The target is a bacterial ester cyclase.

Target sequence: MTAEQNKAIFLRFMDELRKGNLAIIDEVCSPDFAFHSPNWPNWLRGLEGARKLATYGRTLFRDTHGTLDAIIAEGDKVAVRWTLTGTWIGERRPGLPDYGEKVVVGAMSWYRFVDGKIAEDWGTEVFWPSGTPESEIREWRGNP

Starting minibinder sequence: MFEPAFIPKNLDDDYPYTDEELEAVIDIAEYRLEQGPEDPEATRRLLEKARRMLEENRRRRRAA

Modelled complex:
Amino acid sequence: MTAEQNKAIFLRFMDELRKGNLAIIDEVCSPDFAFHSPNWPNWLRGLEGARKLATYGRTLFRDTHGTLDAIIAEGDKVAVRWTLTGTWIGERRPGLPDYGEKVVVGAMSWYRFVDGKIAEDWGTEVFWPSGTPESEIREWRGNP
Amino acid sequence: MFEPAFIPKNLDDDYPYTDEELEAVIDIAEYRLEQGPEDPEATRRLLEKARRMLEENRRRRRAA
């Protein structure tokens, strides 16, 4: 698979997930899928793990809106920058908001593809502090 | 790594969680109990709630 093909597969994956079609996971994710992020339940593996991870965010956020800020692909890798807005309903911990706070989350994700399927996902994300001006959030998002 | 930072606080009684969402919460809560969570009673309460809601989803489907 070419990098351009992997990028197209990823864009379709994101579009189907946005529409609520979780069946896309069985089509696009590897049965050997692994997720590498210390903030998430990263022991979940394979297609079953991918399905649980895809829905896990709904236990942390309400009223979410996601924007793909940029995407690049090279070799067997796809990398994305994205922004999520929503209401936090997870546990309060250092660096995380209070329950019920409206939040903006900036994220970068790195994917490894094998035979046109997502095999690995490294993710990092940060929460913008409560009260951060909209102009600063727009500046951080930058251009694609 | 002892536990993920992104943990559900509770489950909303009036929200229609899917089976997959509830199963993910169960997996998290079970993992936390195995690792020795800071608040085992809160973790057990979350686990029990997720299990009840999952069983209620299944009963509603069987009754439909």

All structures and binding outcomes here are predictions drawn from modeled interfaces, not measurements.

The first variant changes glutamate 21 to lysine and tyrosine 31 to histidine in the binder's first helix, and is predicted to bind worse than the starting design. Glu21 forms a salt bridge with target Arg58, while Tyr31 rests against target Trp43. Lysine would put like charges together, and histidine offers a smaller ring. The variant cannot be placed reliably, so these explanations remain inferences, and the starting design stays the incumbent.

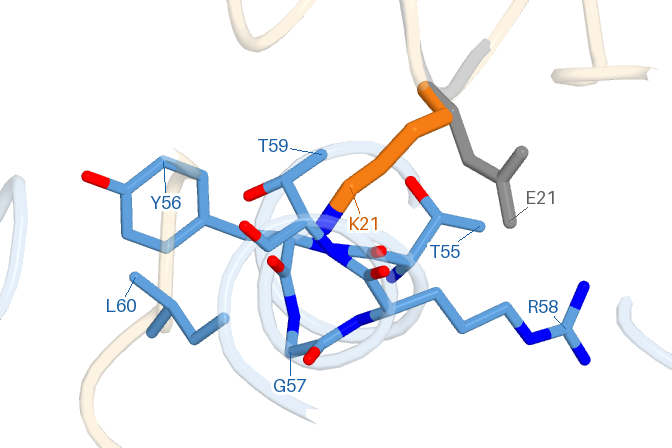
Glutamate 21 to lysine is overlaid on the earlier pose near target Thr55, Arg58 and Thr59, with the old side chain gray, the new one orange and target residues blue. These views use one predicted model apiece and draw its polar contacts as dashes; the description keeps to bonds found in a majority of the models.

Changing alanine 5 to proline, in the binder's N-terminal loop, improves predicted binding. Ala5 touches target Asn39 and shares a backbone hydrogen bond with it. Pro5 instead lies against target Trp40, and both it and binder Pro4 hydrogen-bond through their backbones to target Arg93. Proline restricts backbone motion and may hold the loop in a suitable shape. This variant becomes the incumbent.

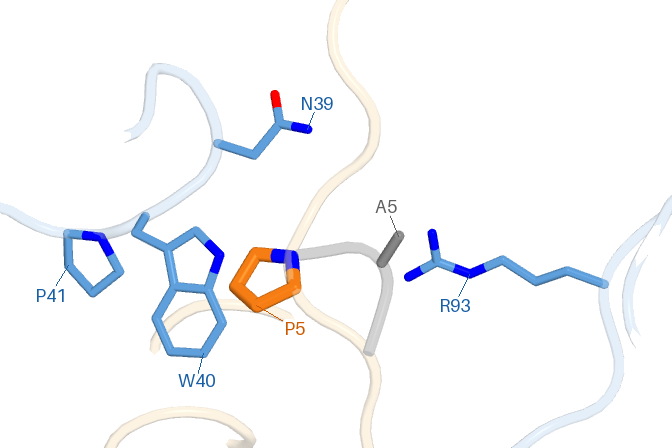
Alanine 5 to proline is shown with target Asn39, Trp40, Pro41 and Arg93.

With alanine 24 to glutamine and isoleucine 28 to valine, both in the first helix, the binder is predicted to bind far worse. In the incumbent, Ala24 fits against target Lys52 and Tyr56, and Ile28 meets target Trp40, Trp43 and Tyr56. Glutamine may crowd the first site, while valine removes a little nonpolar surface from the second. No dependable model of the complex emerges to distinguish these effects, and neither substitution is kept.

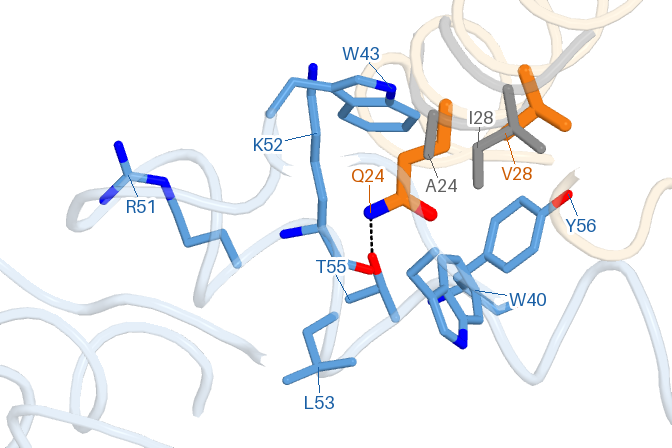
Alanine 24 to glutamine and isoleucine 28 to valine are shown near target Trp40, Trp43, Lys52 and Tyr56.

The next variant combines glutamate 21 to threonine with tyrosine 31 to phenylalanine, and is also predicted to bind far worse. The incumbent's Glu21 hydrogen-bonds to target Thr55 and pairs with target Arg58, while its Tyr31 touches target Pro41. Short, neutral threonine cannot replace the salt bridge, and phenylalanine lacks tyrosine's hydroxyl. The pose is again uncertain, and the variant is dropped. Loss of the acid is a plausible cause, but both variants at position 21 also alter position 31.

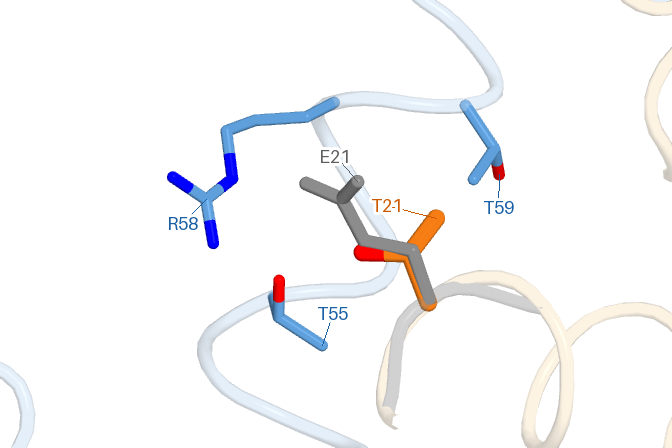
Glutamate 21 to threonine is overlaid on the earlier pose beside target Thr55, Arg58 and Thr59.

Asparagine 10 to phenylalanine in the loop, together with aspartate 27 to tyrosine in the first helix, gives worse predicted binding. Asn10 only grazes target Ile89, whereas Phe10 reaches target Tyr99. Tyr27 keeps contact with target Trp43 and hydrogen-bonds to its backbone, but gives up the salt bridge from Asp27 to target Lys52. Binder Glu21 also loses its bridge to target Arg58. The new aromatic contacts apparently do not compensate, and the incumbent stands.

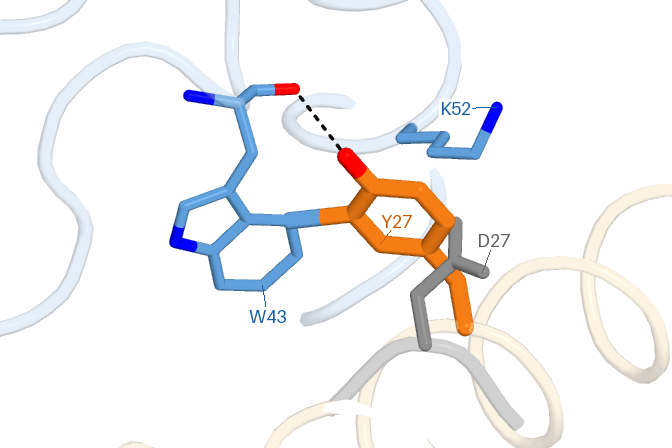
Aspartate 27 to tyrosine is shown with target Trp43 and Lys52.

A variant carrying isoleucine 7 to leucine in the loop and arginine 32 to histidine in the first helix is predicted to bind better. Leu7 preserves the backbone hydrogen bonds to target Glu91, though it loses isoleucine's packing there. Arg32 bridges to that glutamate but also sits near the like charge of target Arg93, while His32 hardly reaches either. Binder Pro5 gains contact with target Pro41. Relief of repulsion may contribute, although neither substitution is tested alone. Both are carried forward.

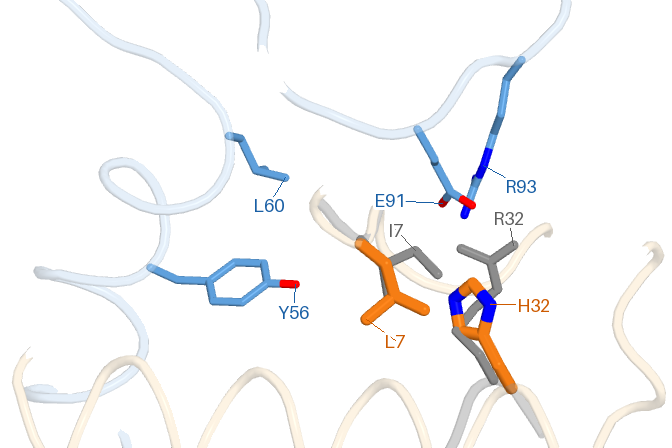
Isoleucine 7 to leucine and arginine 32 to histidine are shown with target Tyr56, Leu60, Glu91 and Arg93.

Predicted binding becomes far worse when the loop takes phenylalanine 6 to glutamate and proline 8 to isoleucine. Phe6 occupies a largely hydrophobic patch that includes target Leu60, Trp88, Leu96 and Phe127, and Pro8 rests on target Thr59. Burying a charge in that patch would be costly, and removing the proline could loosen the loop. With no trustworthy placement for the variant, neither idea can be confirmed. The incumbent is retained.

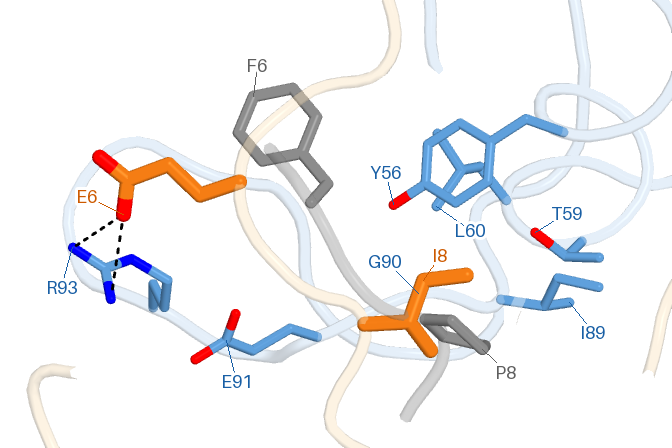
Phenylalanine 6 to glutamate and proline 8 to isoleucine are shown near target Tyr56, Thr59, Leu60 and Arg93.

Glutamate 3 to lysine and tyrosine 15 to lysine in the loop accompany glutamate 23 to aspartate and alanine 24 to valine in the first helix. This variant is predicted to bind worse. Lys3 forfeits the salt bridge to target Arg93, and Lys15 trades contact with target Arg62 for a hydrogen bond to the backbone of target Arg58. Asp23 remains near the like-charged target Glu48, and Val24 keeps alanine's partners. Binder Glu21 loses its salt bridge too. Poorer charge pairing is a reasonable reading, and the set is discarded.

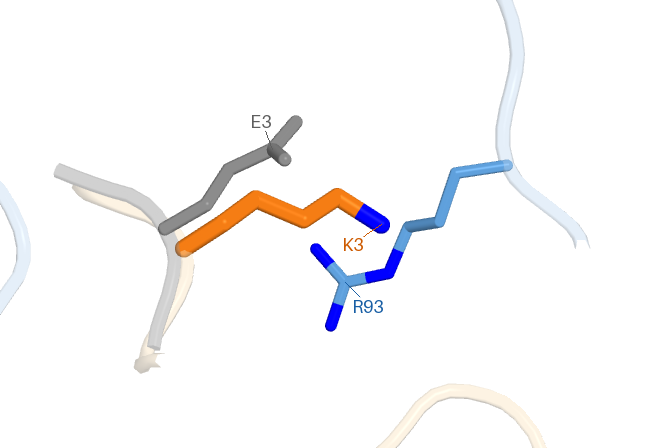
Glutamate 3 to lysine is shown beside target Arg93.

Changing glutamate 3, lysine 9, asparagine 10 and tyrosine 15 each to phenylalanine yields a design predicted to bind far worse. Phe3 exchanges the salt bridge to target Arg93 for contacts with target Asn39 and Phe127. Phe9 and Phe10 both lie against target Tyr99, and Phe15 still touches target Arg62. Meanwhile, binder Pro4 and Pro5 lose their backbone hydrogen bonds to target Arg93. The added rings may disturb the loop's polar anchoring, and none is adopted.

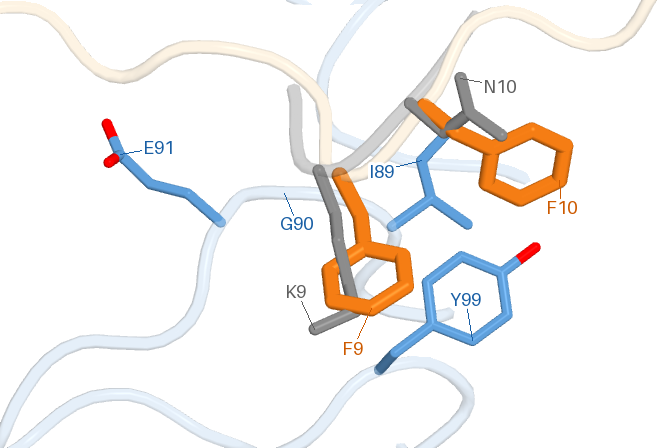
Lysine 9 to phenylalanine and asparagine 10 to phenylalanine are shown with target Ile89, Gly90, Glu91 and Tyr99.

The loop substitutions phenylalanine 6 to proline and lysine 9 to alanine are together predicted to bind better. Pro6 no longer reaches target Phe127, but keeps contact with target Trp88 and Leu96 and the backbone hydrogen bond to target Tyr56. Ala9 retains the backbone bond to target Ile89 and sits against target Gly90 as well as Tyr99. A stiffer loop or a closer fit could explain the gain, which cannot be assigned to either substitution. This variant is the new incumbent.

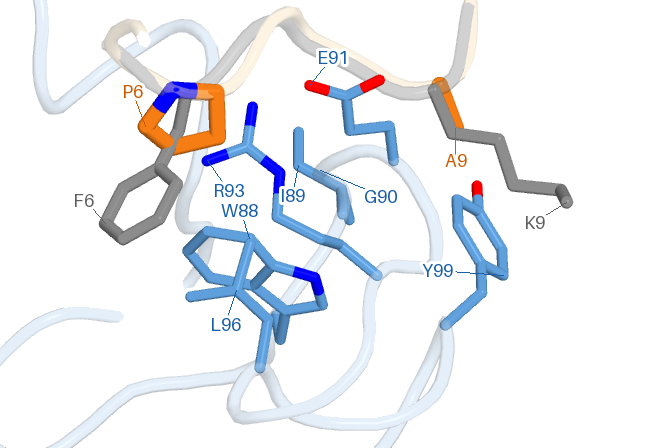
Phenylalanine 6 to proline and lysine 9 to alanine are shown near target Trp88, Ile89, Gly90, Leu96 and Tyr99.

Glutamate 3 to alanine with proline 5 to methionine leaves predicted binding about the same. Ala3 gives up contact with target Arg93 and forms a backbone hydrogen bond to target Asn39. Met5 also bonds to that residue through its backbone, stays against target Trp40, and reaches target Tyr56 in place of Pro41. Binder Asp27 and Ile28 lose contact with target Trp43. Gains and losses seem to balance, and the incumbent remains.

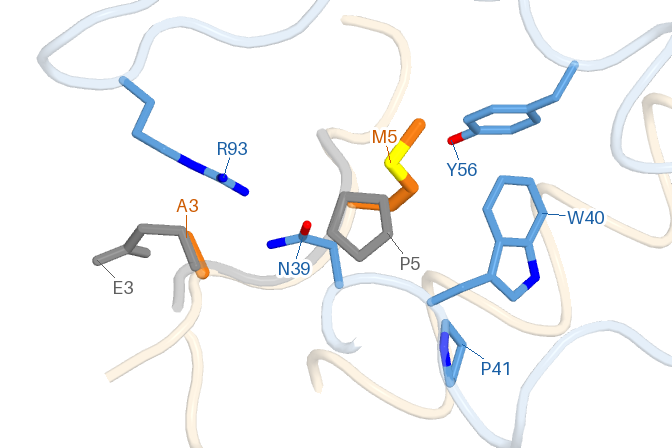
Proline 5 to methionine and glutamate 3 to alanine are shown with target Asn39, Trp40, Pro41, Tyr56 and Arg93.

Glutamate 20 to tyrosine and isoleucine 28 to valine in the first helix, with alanine 42 to arginine and threonine 43 to valine in the second, produce better predicted binding. Where Glu20 only skims the surface, Tyr20 lies against target Leu22, Arg51 and Thr55 and hydrogen-bonds to Arg51. Arg42 makes a salt bridge to target Glu91 from a previously unengaged position. Val28 keeps target Trp43 and Tyr56 but loses Trp40, and binder position 43 has no lasting contact before or after.

Tyr20 and Arg42 are the likeliest contributors, though neither is isolated. Valine's acceptance at position 28 also suggests that Gln24 was the greater problem in the earlier pair. All four substitutions enter the incumbent.

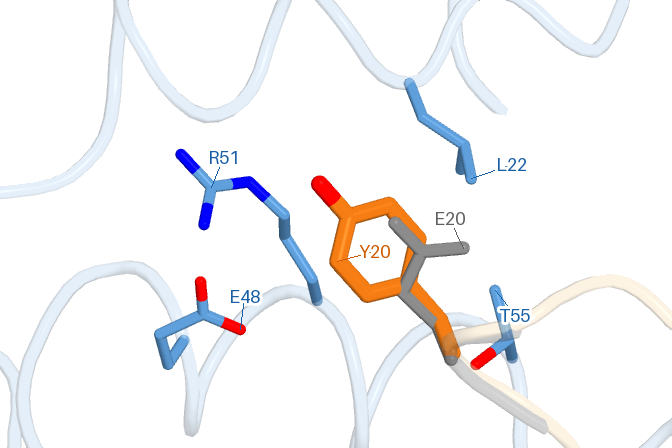
Glutamate 20 to tyrosine is shown with target Leu22, Glu48, Arg51 and Thr55.

On its own, leucine 7 to alanine is predicted to bind worse. Both residues make the same backbone hydrogen bonds to target Glu91, so the contacts do not explain the difference. A larger aliphatic side chain may help shape the loop. Leu7 stays.

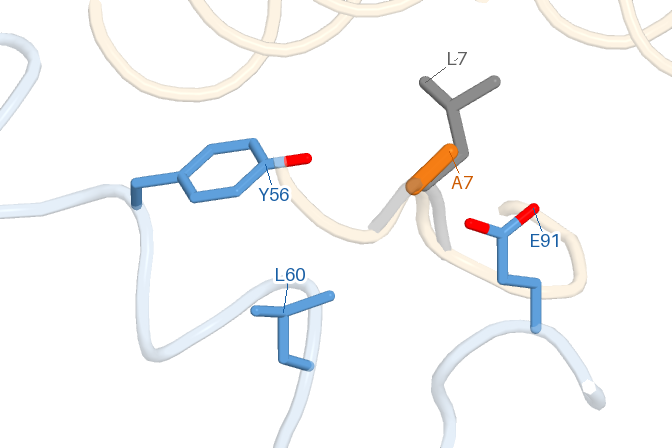
Leucine 7 to alanine is shown with target Tyr56, Leu60 and Glu91.

Phenylalanine 2 to tyrosine, near the binder's N terminus, makes little difference to predicted binding. Either ring rests on target Pro38, and the added hydroxyl finds no hydrogen-bond partner on the target. Binder Val28 loses contact with target Trp43 at no evident cost. The incumbent keeps Phe2.

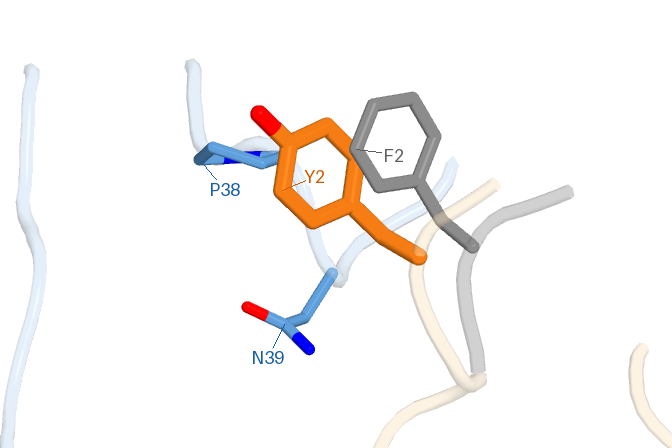
Phenylalanine 2 to tyrosine is shown beside target Pro38 and Asn39.

The variant with proline 6 to aspartate, alanine 9 to tyrosine, tyrosine 15 to glutamine and tyrosine 31 to methionine is predicted to bind worse. Asp6 gains a salt bridge to target Arg93, but loses target Leu96 and brings a charge against target Leu60 and Trp88. Tyr9 keeps alanine's contacts, Gln15 scarcely engages the target, and Met31 shifts from target Pro41 to Trp43. Binder Leu7 also loses a hydrogen bond to target Glu91. The result is consistent with acids being unsuitable at position 6, without proving it. The variant is set aside.

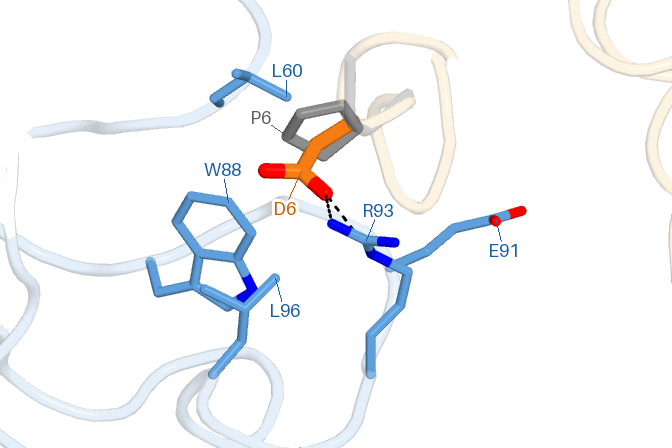
Proline 6 to aspartate is shown with target Leu60, Trp88, Glu91, Arg93 and Leu96.

With phenylalanine 2 to leucine, predicted binding is essentially unchanged. Leu2 maintains the contact with target Pro38 and adds one with target Asn39, suggesting that this site does not require an aromatic ring. The incumbent is kept.

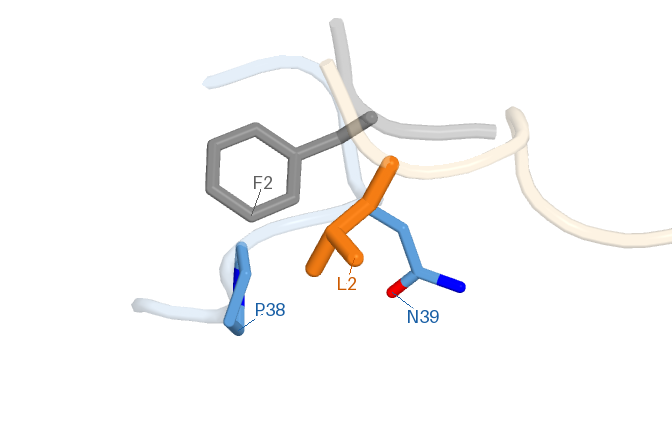
Phenylalanine 2 to leucine is shown beside target Pro38 and Asn39.

The best design overall is the variant that introduced Tyr20, Val28, Arg42 and Val43, which also inherits Pro5, Pro6, Leu7, Ala9 and His32. Its interface is modeled with confidence, and it is predicted to bind far better than the starting design.

Final sequence: MFEPPPLPANLDDDYPYTDYELEAVIDVAEYHLEQGPEDPERVRRLLEKARRMLEENRRRRRAA

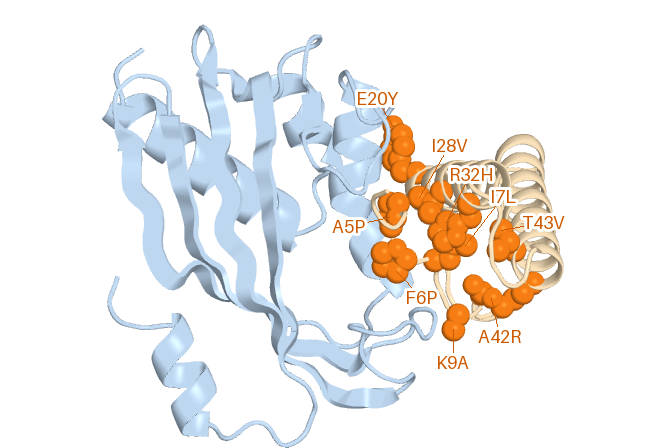
The final complex is shown with the target pale blue, the binder pale orange and side chains that differ from the start as orange spheres.

Against this target, the predictions favor a proline-rich loop held by backbone hydrogen bonds to target Tyr56, Ile89, Glu91 and Arg93. Proline is preferred to alanine at binder position 5, a nonpolar residue such as proline suits position 6 against target Leu60, Trp88 and Leu96, and leucine is preferred to alanine at position 7. Alanine suffices at position 9, while position 2 accepts phenylalanine, tyrosine or leucine.

Along the first helix, the favored design places tyrosine at position 20 against target Arg51, a small residue at 24, and an aliphatic one at 28 against target Trp43 and Tyr56. Acids at 21 and 27 pair with target Arg58 and Lys52, and Arg42 reaches target Glu91 from the second helix. The predictions argue against removing those acids, placing an acid at position 6 or a long polar side chain at 24, and loading the loop with phenylalanines. These cautions all rest on combined substitutions, so they are less certain than the preferences at positions 5 and 7.